Substitutions in a minibinder against a bacterial short-chain dehydrogenase/reductase

The target is a bacterial short-chain dehydrogenase/reductase (SDR).

Target sequence: MELAQTGITVNAVAPGPVETEMFRRNTPAGSEAEARFLAMIPMRRFGKPDEIAAAVEFLLSEEAAFITGQTLFVDGGGSIGTISN

Starting binder sequence: PEIEFRRRDDGFISVAFPFTDPGVSTVHVVRFRPLRNTEARIRHVVRQVRRLLEPLRKRLASDSHVERHPEENPAIDRFLRRLERFLEEILRQQ

Predicted complex (target, then binder):
Amino acid sequence: MELAQTGITVNAVAPGPVETEMFRRNTPAGSEAEARFLAMIPMRRFGKPDEIAAAVEFLLSEEAAFITGQTLFVDGGGSIGTISN
Amino acid sequence: PEIEFRRRDDGFISVAFPFTDPGVSTVHVVRFRPLRNTEARIRHVVRQVRRLLEPLRKRLASDSHVERHPEENPAIDRFLRRLERFLEEILRQQ
């Protein structure tokens, strides 16, 4: 089929908690909610929007042309669902 | 939540699409070569993108024990309609 080799890739980026203005309105610095989020993140910090954008741009680049069907978690080592700690 | 299709320096088209429907908090990223499209080729591309999304959706759904056909997912259908409209617009500009 002439379109079978279109070079199509489809992936997903799954961010962990990202420090945005909206996130901080709901999760004030020093709050109990902040402590609970940080406890679930091995790197003990929230992501930055630019860090998520960088992962997106990589998956859209020519260098990622062999990557498809993958979900890239950009979450500082945090996982939800399979790690119940 | 604006979908923006971009031309890459290597000639590919790319899009990042937030999945904001229930059960999904992800950004889907799609990259493909723009071909001289007909309606049949547009439908083929859309169908292939759906087939690639199925494994992603199935893995994401396993934690919530949602077992649905990916092609019946309203969020996937909404994205694919927007992709189809984009490809049709490109065809008209050729």
């Amino acid at each position: 089929m002439e379109l079978a080799q279109t070079g199509i890739t489809v992936n997903a980026v799954a961010p962990g908690p990202v420090e945005t203005e909206m996130f901080r309105r709901n999760t004030p610095a020093g709050s109990e909610a902040e402590a609970r989020f940080l406890a679930m993140i091995p790197m003990r910090r929230f992501g930055k929007p630019d860090e998520i954008a960088a992962a997106v741009e990589f998956l859209l680049s020519e260098e990622a042309a062999f990557i498809t069907g993958q979900t890239l978690f950009v979450d500082g080592g945090g996982s939800i669902g399979t790690i119940s700690n | 939540p604006e979908i923006e299709f971009r031309r890459r320096d290597d000639g590919f088209i790319s899009v990042a699409f937030p999945f904001t429907d229930p059960g999904v908090s992800t950004v889907h990223v799609v990259r493909f070569r723009p071909l001289r499209n007909t309606e049949a080729r547009i439908r083929h591309v859309v169908r292939q993108v759906r087939r690639l999304l199925e494994p992603l959706r199935k893995r994401l759904a396993s934690d919530s024990h949602v077992e649905r056909h990916p092609e019946e997912n309203p969020a996937i259908d909404r994205f694919l309609r927007r992709l189809e409209r984009f490809l049709e617009e490109i065809l008209r500009q050729q």

All structures here are computed, and every effect comes from comparing predicted interfaces, not from measurement.

Mutant 1. R31->F changes the starting binder's third strand. R31 pairs backbone to backbone with target T9, hydrogen bonds to the backbone of target L60, and lies against target L60 and E62. The predicted call is that binding drops sharply. The complex can no longer be modelled reliably, so the starting design remains the current lead. Phenylalanine probably fails to replace a long polar side chain that can donate hydrogen bonds beside an acidic residue.

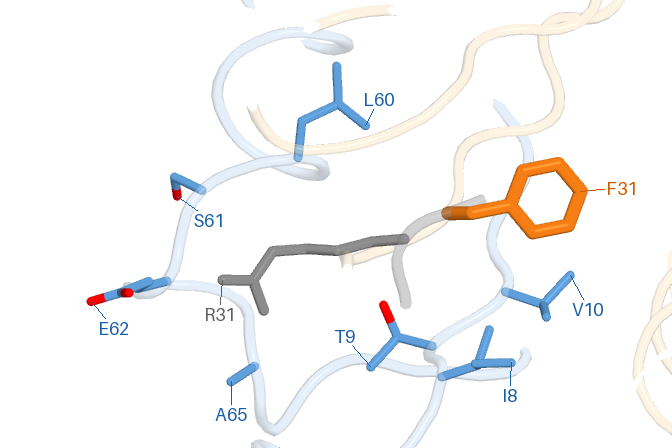
R31->F near target T9, L60 and E62, with the old side chain in gray, the new one in orange and target residues in blue. Here and below, any dashes link polar atoms that lie close in one sampled model; the description keeps to bonds found in a majority of the models.

Mutant 2. V27->I alters a third-strand residue that pairs with the backbone of target V13 and touches target V56. Relative to the current lead, predicted binding improves. I27 keeps both interactions, and binder V49 now reaches target I8. Isoleucine retains the branching that suits a strand, and its extra carbon plausibly fills this hydrophobic spot better. The substitution is carried forward.

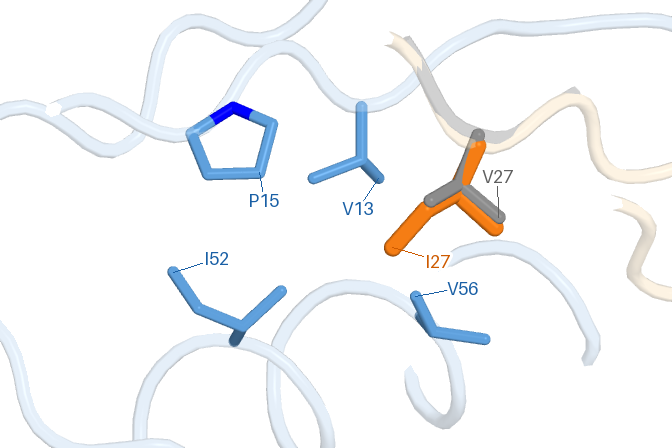
V27->I with target V13, P15, I52 and V56.

Mutant 3. R6->Q/L56->E/R59->K affects the binder's first strand and its helix. R6 forms a salt bridge with target E57, L56 rests on target V10, N11 and G69, and R59 hydrogen bonds to the backbone of target G69. In the prediction, this mutant looks like a step backward, and it is dropped. None of the new residues holds a lasting contact, and binder Q48 and L52 leave target I8, though small contacts form elsewhere. The lost salt bridge, the lost hydrogen bond or a charge placed against target V10 could each contribute.

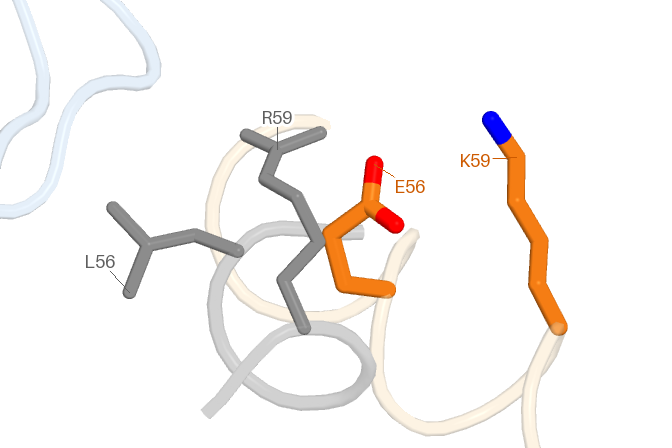
L56->E/R59->K, with the old binder laid onto the new pose and no target residue near enough to draw.

Mutant 4. D63->A removes a charge from the binder's helix, at a position with no consistent target contact. Swapping it in is expected to leave an about equally good binder. A63 also stays clear of the target, which probably explains the indifference, and binder V49 slips off target I8. The current lead is unchanged.

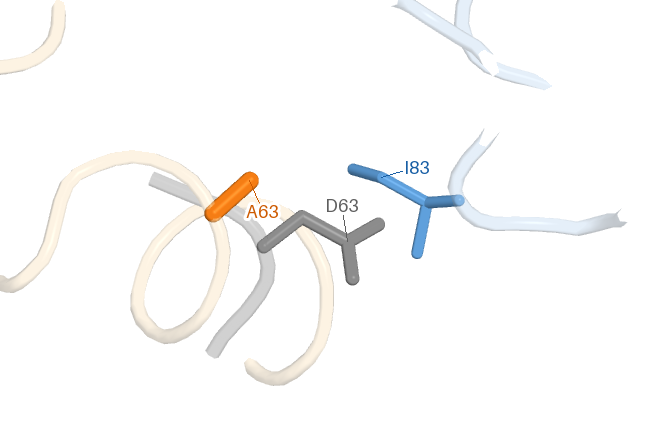
D63->A with target I83.

Mutant 5. F32->I replaces a third-strand ring that lies against target I8. Think of it as a predicted downgrade to binding. I32 only grazes target I8, and binder V29, R31 and V49 lose touch with target N11, E62 and I8, respectively. In this setting the smaller side chain seems to cover I8 less well. It is not kept.

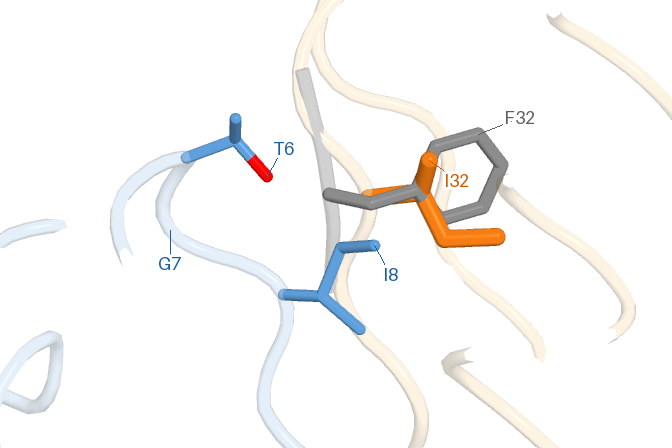
F32->I with target T6, G7 and I8.

Mutant 6. The substitutions are D10->E/R31->W/V49->I. Binder D10 sits in a loop near the like charge of target E62, R31 engages target T9 and L60 through E62, and helix residue V49 touches target I8. The prediction calls for much weaker binding. No dependable binding arrangement emerges, and the mutant is discarded. As in mutant 1, an aromatic ring replaces R31, making that the leading suspect, although the other changes may add to the damage.

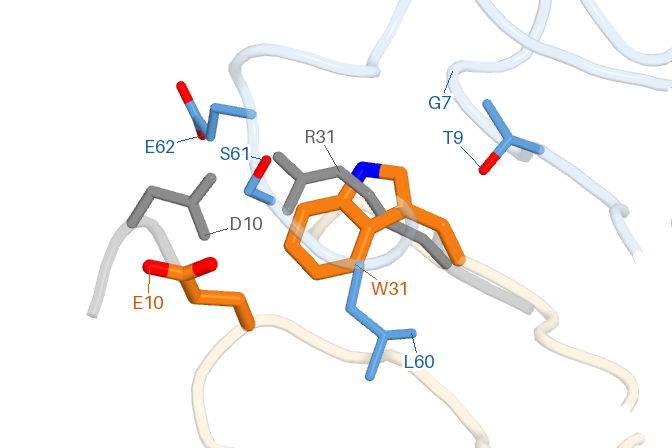
R31->W/D10->E with target G7, T9, L60, S61 and E62.

Mutant 7. I27->Y revisits the binder position that pairs with target V13 and touches target V56. Against the current lead, modelled binding deteriorates severely. The binder's placement becomes uncertain, and I27 stays. Since valine is tolerated and isoleucine preferred, the site probably has room for a modest aliphatic group but not a large ring with a hydroxyl.

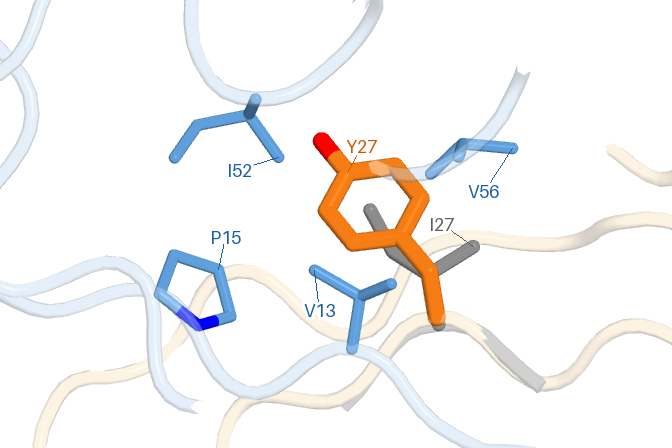
I27->Y with target V13, P15, I52 and V56.

Mutant 8. V29->A trims a residue in the middle of the binder's third strand. V29 pairs with the backbone of target N11 and touches target N11, V56, L59 and L60. This mutant looks like an improvement in the model and becomes the current lead. A29 keeps the backbone pairing but otherwise touches only target L60, while binder L35 gains target T6. The contacts alone do not explain the gain; perhaps the smaller side chain lets the strands settle together with less crowding.

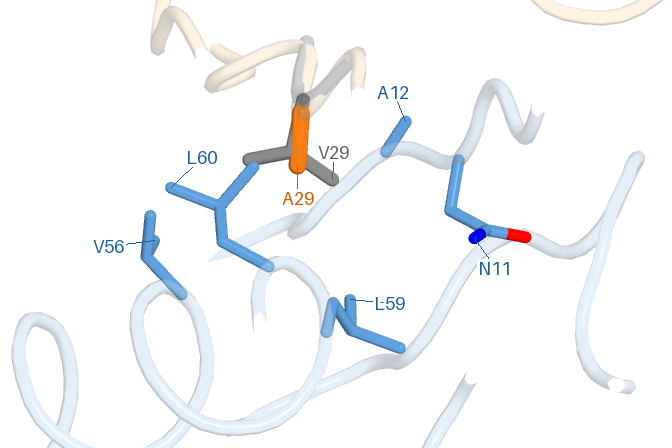
V29->A with target N11, A12, V56, L59 and L60.

Mutant 9. F32->I is now made alongside A29, with binder F32 still resting on target I8. The swap is predicted to leave a far weaker binder. I32 merely brushes target G7 and I8. Binder R33 loses its backbone bond to target T6 and leans on target G7, and binder L35 also leaves T6. Here the substitution appears to loosen the end of the paired strand, and it is set aside.

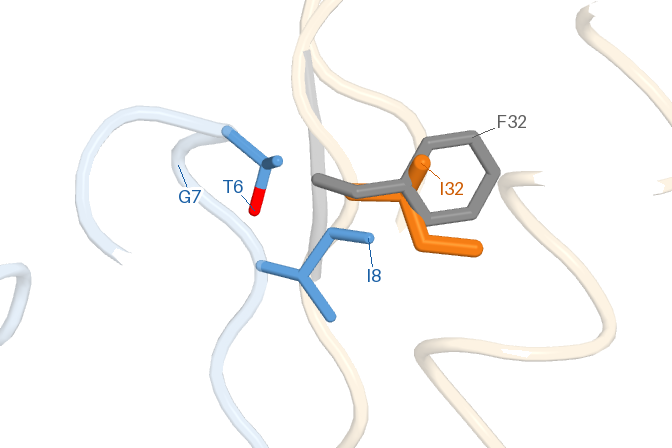
F32->I with target T6, G7 and I8.

Mutant 10. The substitutions are S25->P/H28->F/D63->A. On the binder's third strand, S25 skims target V13, A14 and P15, and H28 touches target A12, while helix residue D63 has no regular partner. The set counts as a predicted upgrade, and all three are carried forward. The new residues have the same partners as the old. Binder R33 moves its backbone bond from target T6 to G7, binder R41 bonds to the target T6 backbone and touches I8, and binder T26 leaves target A14. Phenylalanine may suit the nonpolar target A12 better than histidine, but its share cannot be separated from the others.

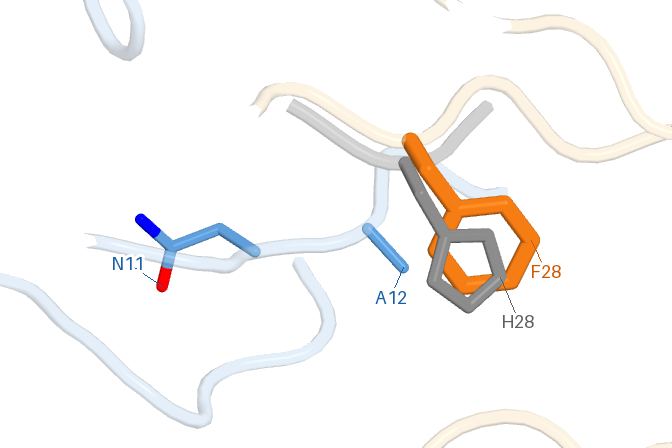
H28->F with target N11 and A12.

Mutant 11. S14->V/F32->I/H44->R spans the binder's sheet and helix. S14, on the second strand, touches target L60, F32 touches target I8, and H44 touches target Q5 and I8. The computed verdict is a large loss of binding, so the current lead stands. I32 still reaches target I8, but V14 loses target L60 and R44 turns to target M1 and L3. The salt bridge from binder R6 to target E57 also disappears. The binder's sheet may have shifted away from the target helix, though no single substitution can be blamed.

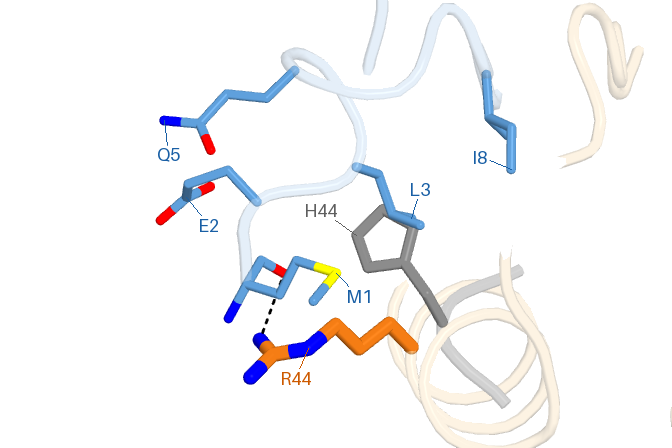
H44->R with target M1, E2, L3, Q5 and I8.

Mutant 12. The substitutions are R8->Y/V30->Q/R59->F. Binder R8 forms a salt bridge with target E57 and both bonds to and touches target L60, V30 sits on target V10, and R59 lies against target F73. Compared with the current lead, predicted binding falls steeply. The model finds no trustworthy fit, and nothing is kept. A polar glutamine against target V10 is one plausible cause, and the bulky rings replacing the arginines are another.

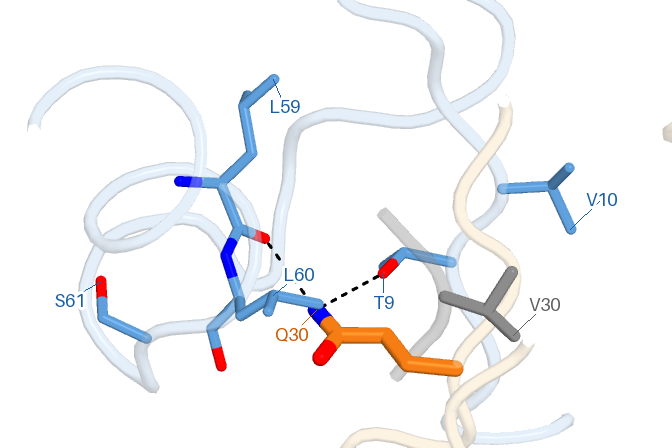
V30->Q with target T9, V10, L59, L60 and S61.

Mutant 13. The substitutions are F32->I/P34->L/H44->R. Binder F32 touches target I8, H44 touches target Q5 and I8, and P34, in the loop after the third strand, has no settled contact. The mutant looks like a predicted step forward and takes over as the current lead. I32 holds target I8, L34 stays off the target, and R44 only grazes target E2. Binder R31 adds a bond to the target S61 backbone, and binder V45 moves from target V10 to I8 as binder R41 withdraws. This differs from mutant 11 only in keeping S14 and having L34. Removing the proline may let the loop accommodate I32, or keeping serine may be what matters; either way, the effect of I32 seems to depend on its surroundings.

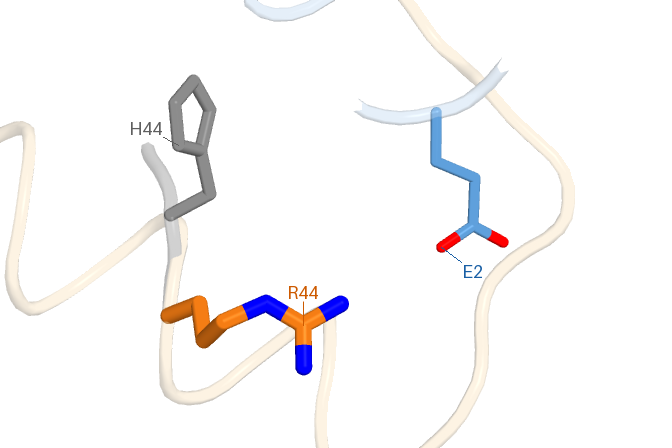
H44->R with target E2, the old binder laid onto the new pose.

Mutant 14. P1->S/L52->D/L60->V changes the binder's N terminus and helix. P1 is away from the target, L52 touches target V10, and binder L60 touches target T71 and F73. Swapping these in is predicted to give a stronger binder, and all are carried forward. S1 stays clear, D52 still touches target V10, and V60 moves to target A14. Binder I27, L56 and R59 gain target P15, A12 and F73, respectively, while R59 gives up its bond to target G69. The helix may be seating differently, but the contacts do not explain why aspartate is accepted beside a valine.

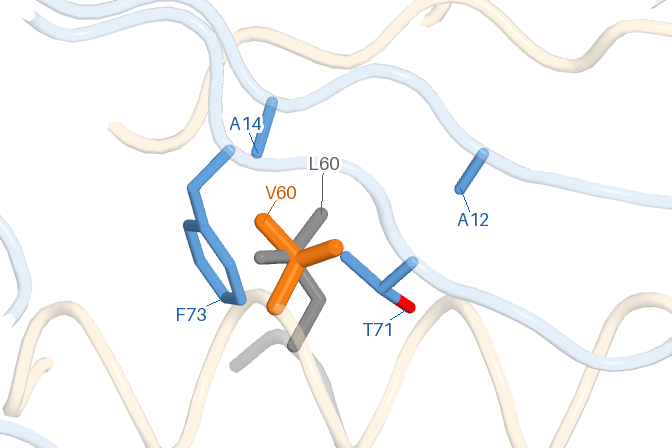
Binder L60->V with target A12, A14, T71 and F73.

Mutant 15. R8->N replaces a first-strand binder residue that forms a salt bridge with target E57. Think of it as roughly neutral for predicted binding. N8 makes no persistent contact, and binder R31 trades its bond to target S61 for contact with target E62. The bridge seems dispensable, perhaps because binder R6 still pairs with E57. The current lead keeps R8.

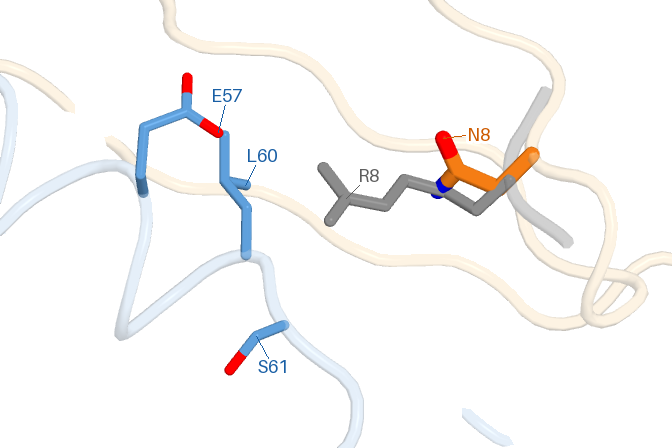
R8->N with target E57, L60 and S61.

Mutant 16. R6->Y/V15->F/F28->E touches three binder strands. R6 forms a salt bridge with target E57, V15 lightly contacts target L60, and F28 lies on target A12. The predicted call is heavily reduced binding. No convincing complex is obtained, and the mutant is dropped. A charge against target A12, the loss of the R6 bridge and crowding by F15 are all possible causes.

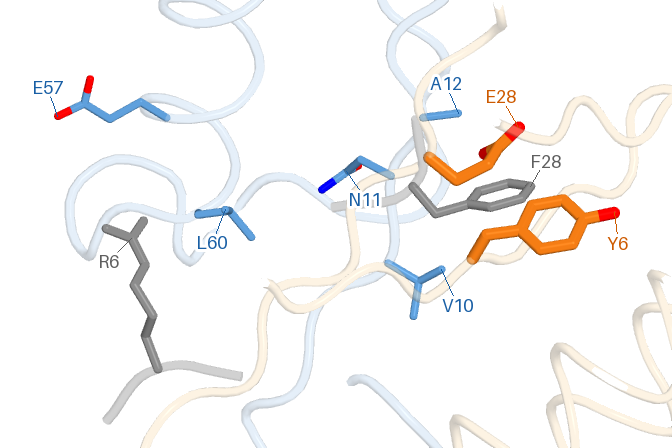
F28->E/R6->Y with target V10, N11, A12, E57 and L60.

Mutant 17. L53->V/P55->A/S62->R lies entirely in the binder's helix. L53 touches target V10, while P55 and S62 have no stable target partners. Relative to the current lead, predicted binding stays about the same, and the set is not kept. V53 only just reaches target V10, and A55 and R62 remain out of contact. Binder V60 shifts from target A14 to T71, and binder R59 leaves target F73. This part of the helix appears to tolerate small rearrangements.

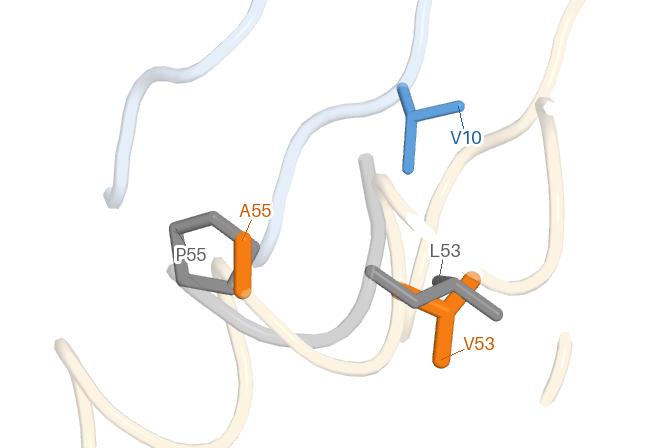
L53->V/P55->A with target V10.

The best design overall is mutant 14, which is confidently modelled and predicted to bind far better than the start. It carries P1->S/S25->P/V27->I/H28->F/V29->A/F32->I/P34->L/H44->R/L52->D/L60->V/D63->A.

Final binder sequence: SEIEFRRRDDGFISVAFPFTDPGVPTIFAVRIRLLRNTEARIRRVVRQVRRDLEPLRKRVASASHVERHPEENPAIDRFLRRLERFLEEILRQQ

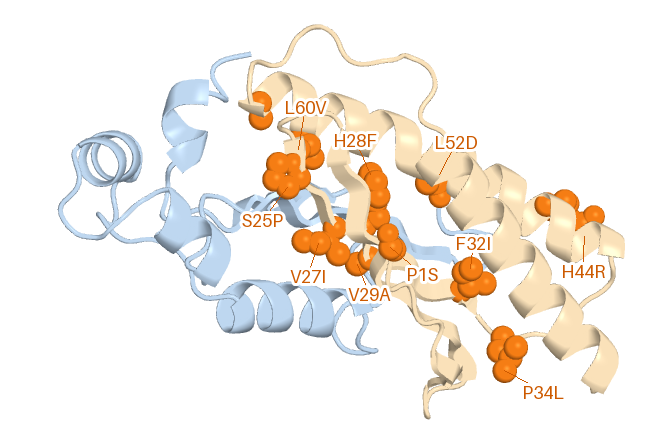
The whole final complex, with the target in pale blue, the binder in pale orange and side chains that differ from the start as orange spheres.

The predictions favor a binder that extends the target's sheet, with binder positions 27, 29, 31 and 33 pairing to the backbone of target V13, N11, T9 and G7. On the side facing the target helix, they favor isoleucine at 27, a small alanine at 29, and arginine at 31 to bond with the backbone of target L60 and S61. On the other side, binder F28, V30 and I32 give nonpolar cover to target A12, V10 and I8. Phenylalanine is the safer choice at 32, since isoleucine appears in an improved design only together with L34 and R44.

The binder's helix adds cover, with V45, Q48 and V49 on target I8, L53 and L56 on target V10, and R59, V60 and A63 around target A14 and F73. Binder R6 and R8 pair with target E57, although R8 can give way to asparagine with little predicted cost.

The clearest things to avoid are aromatic rings at binder positions 27 and 31. Glutamine at 30, glutamate at 28 or 56, valine at 14 and the loss of R6 also merit caution, though each appears only in combinations predicted to bind worse.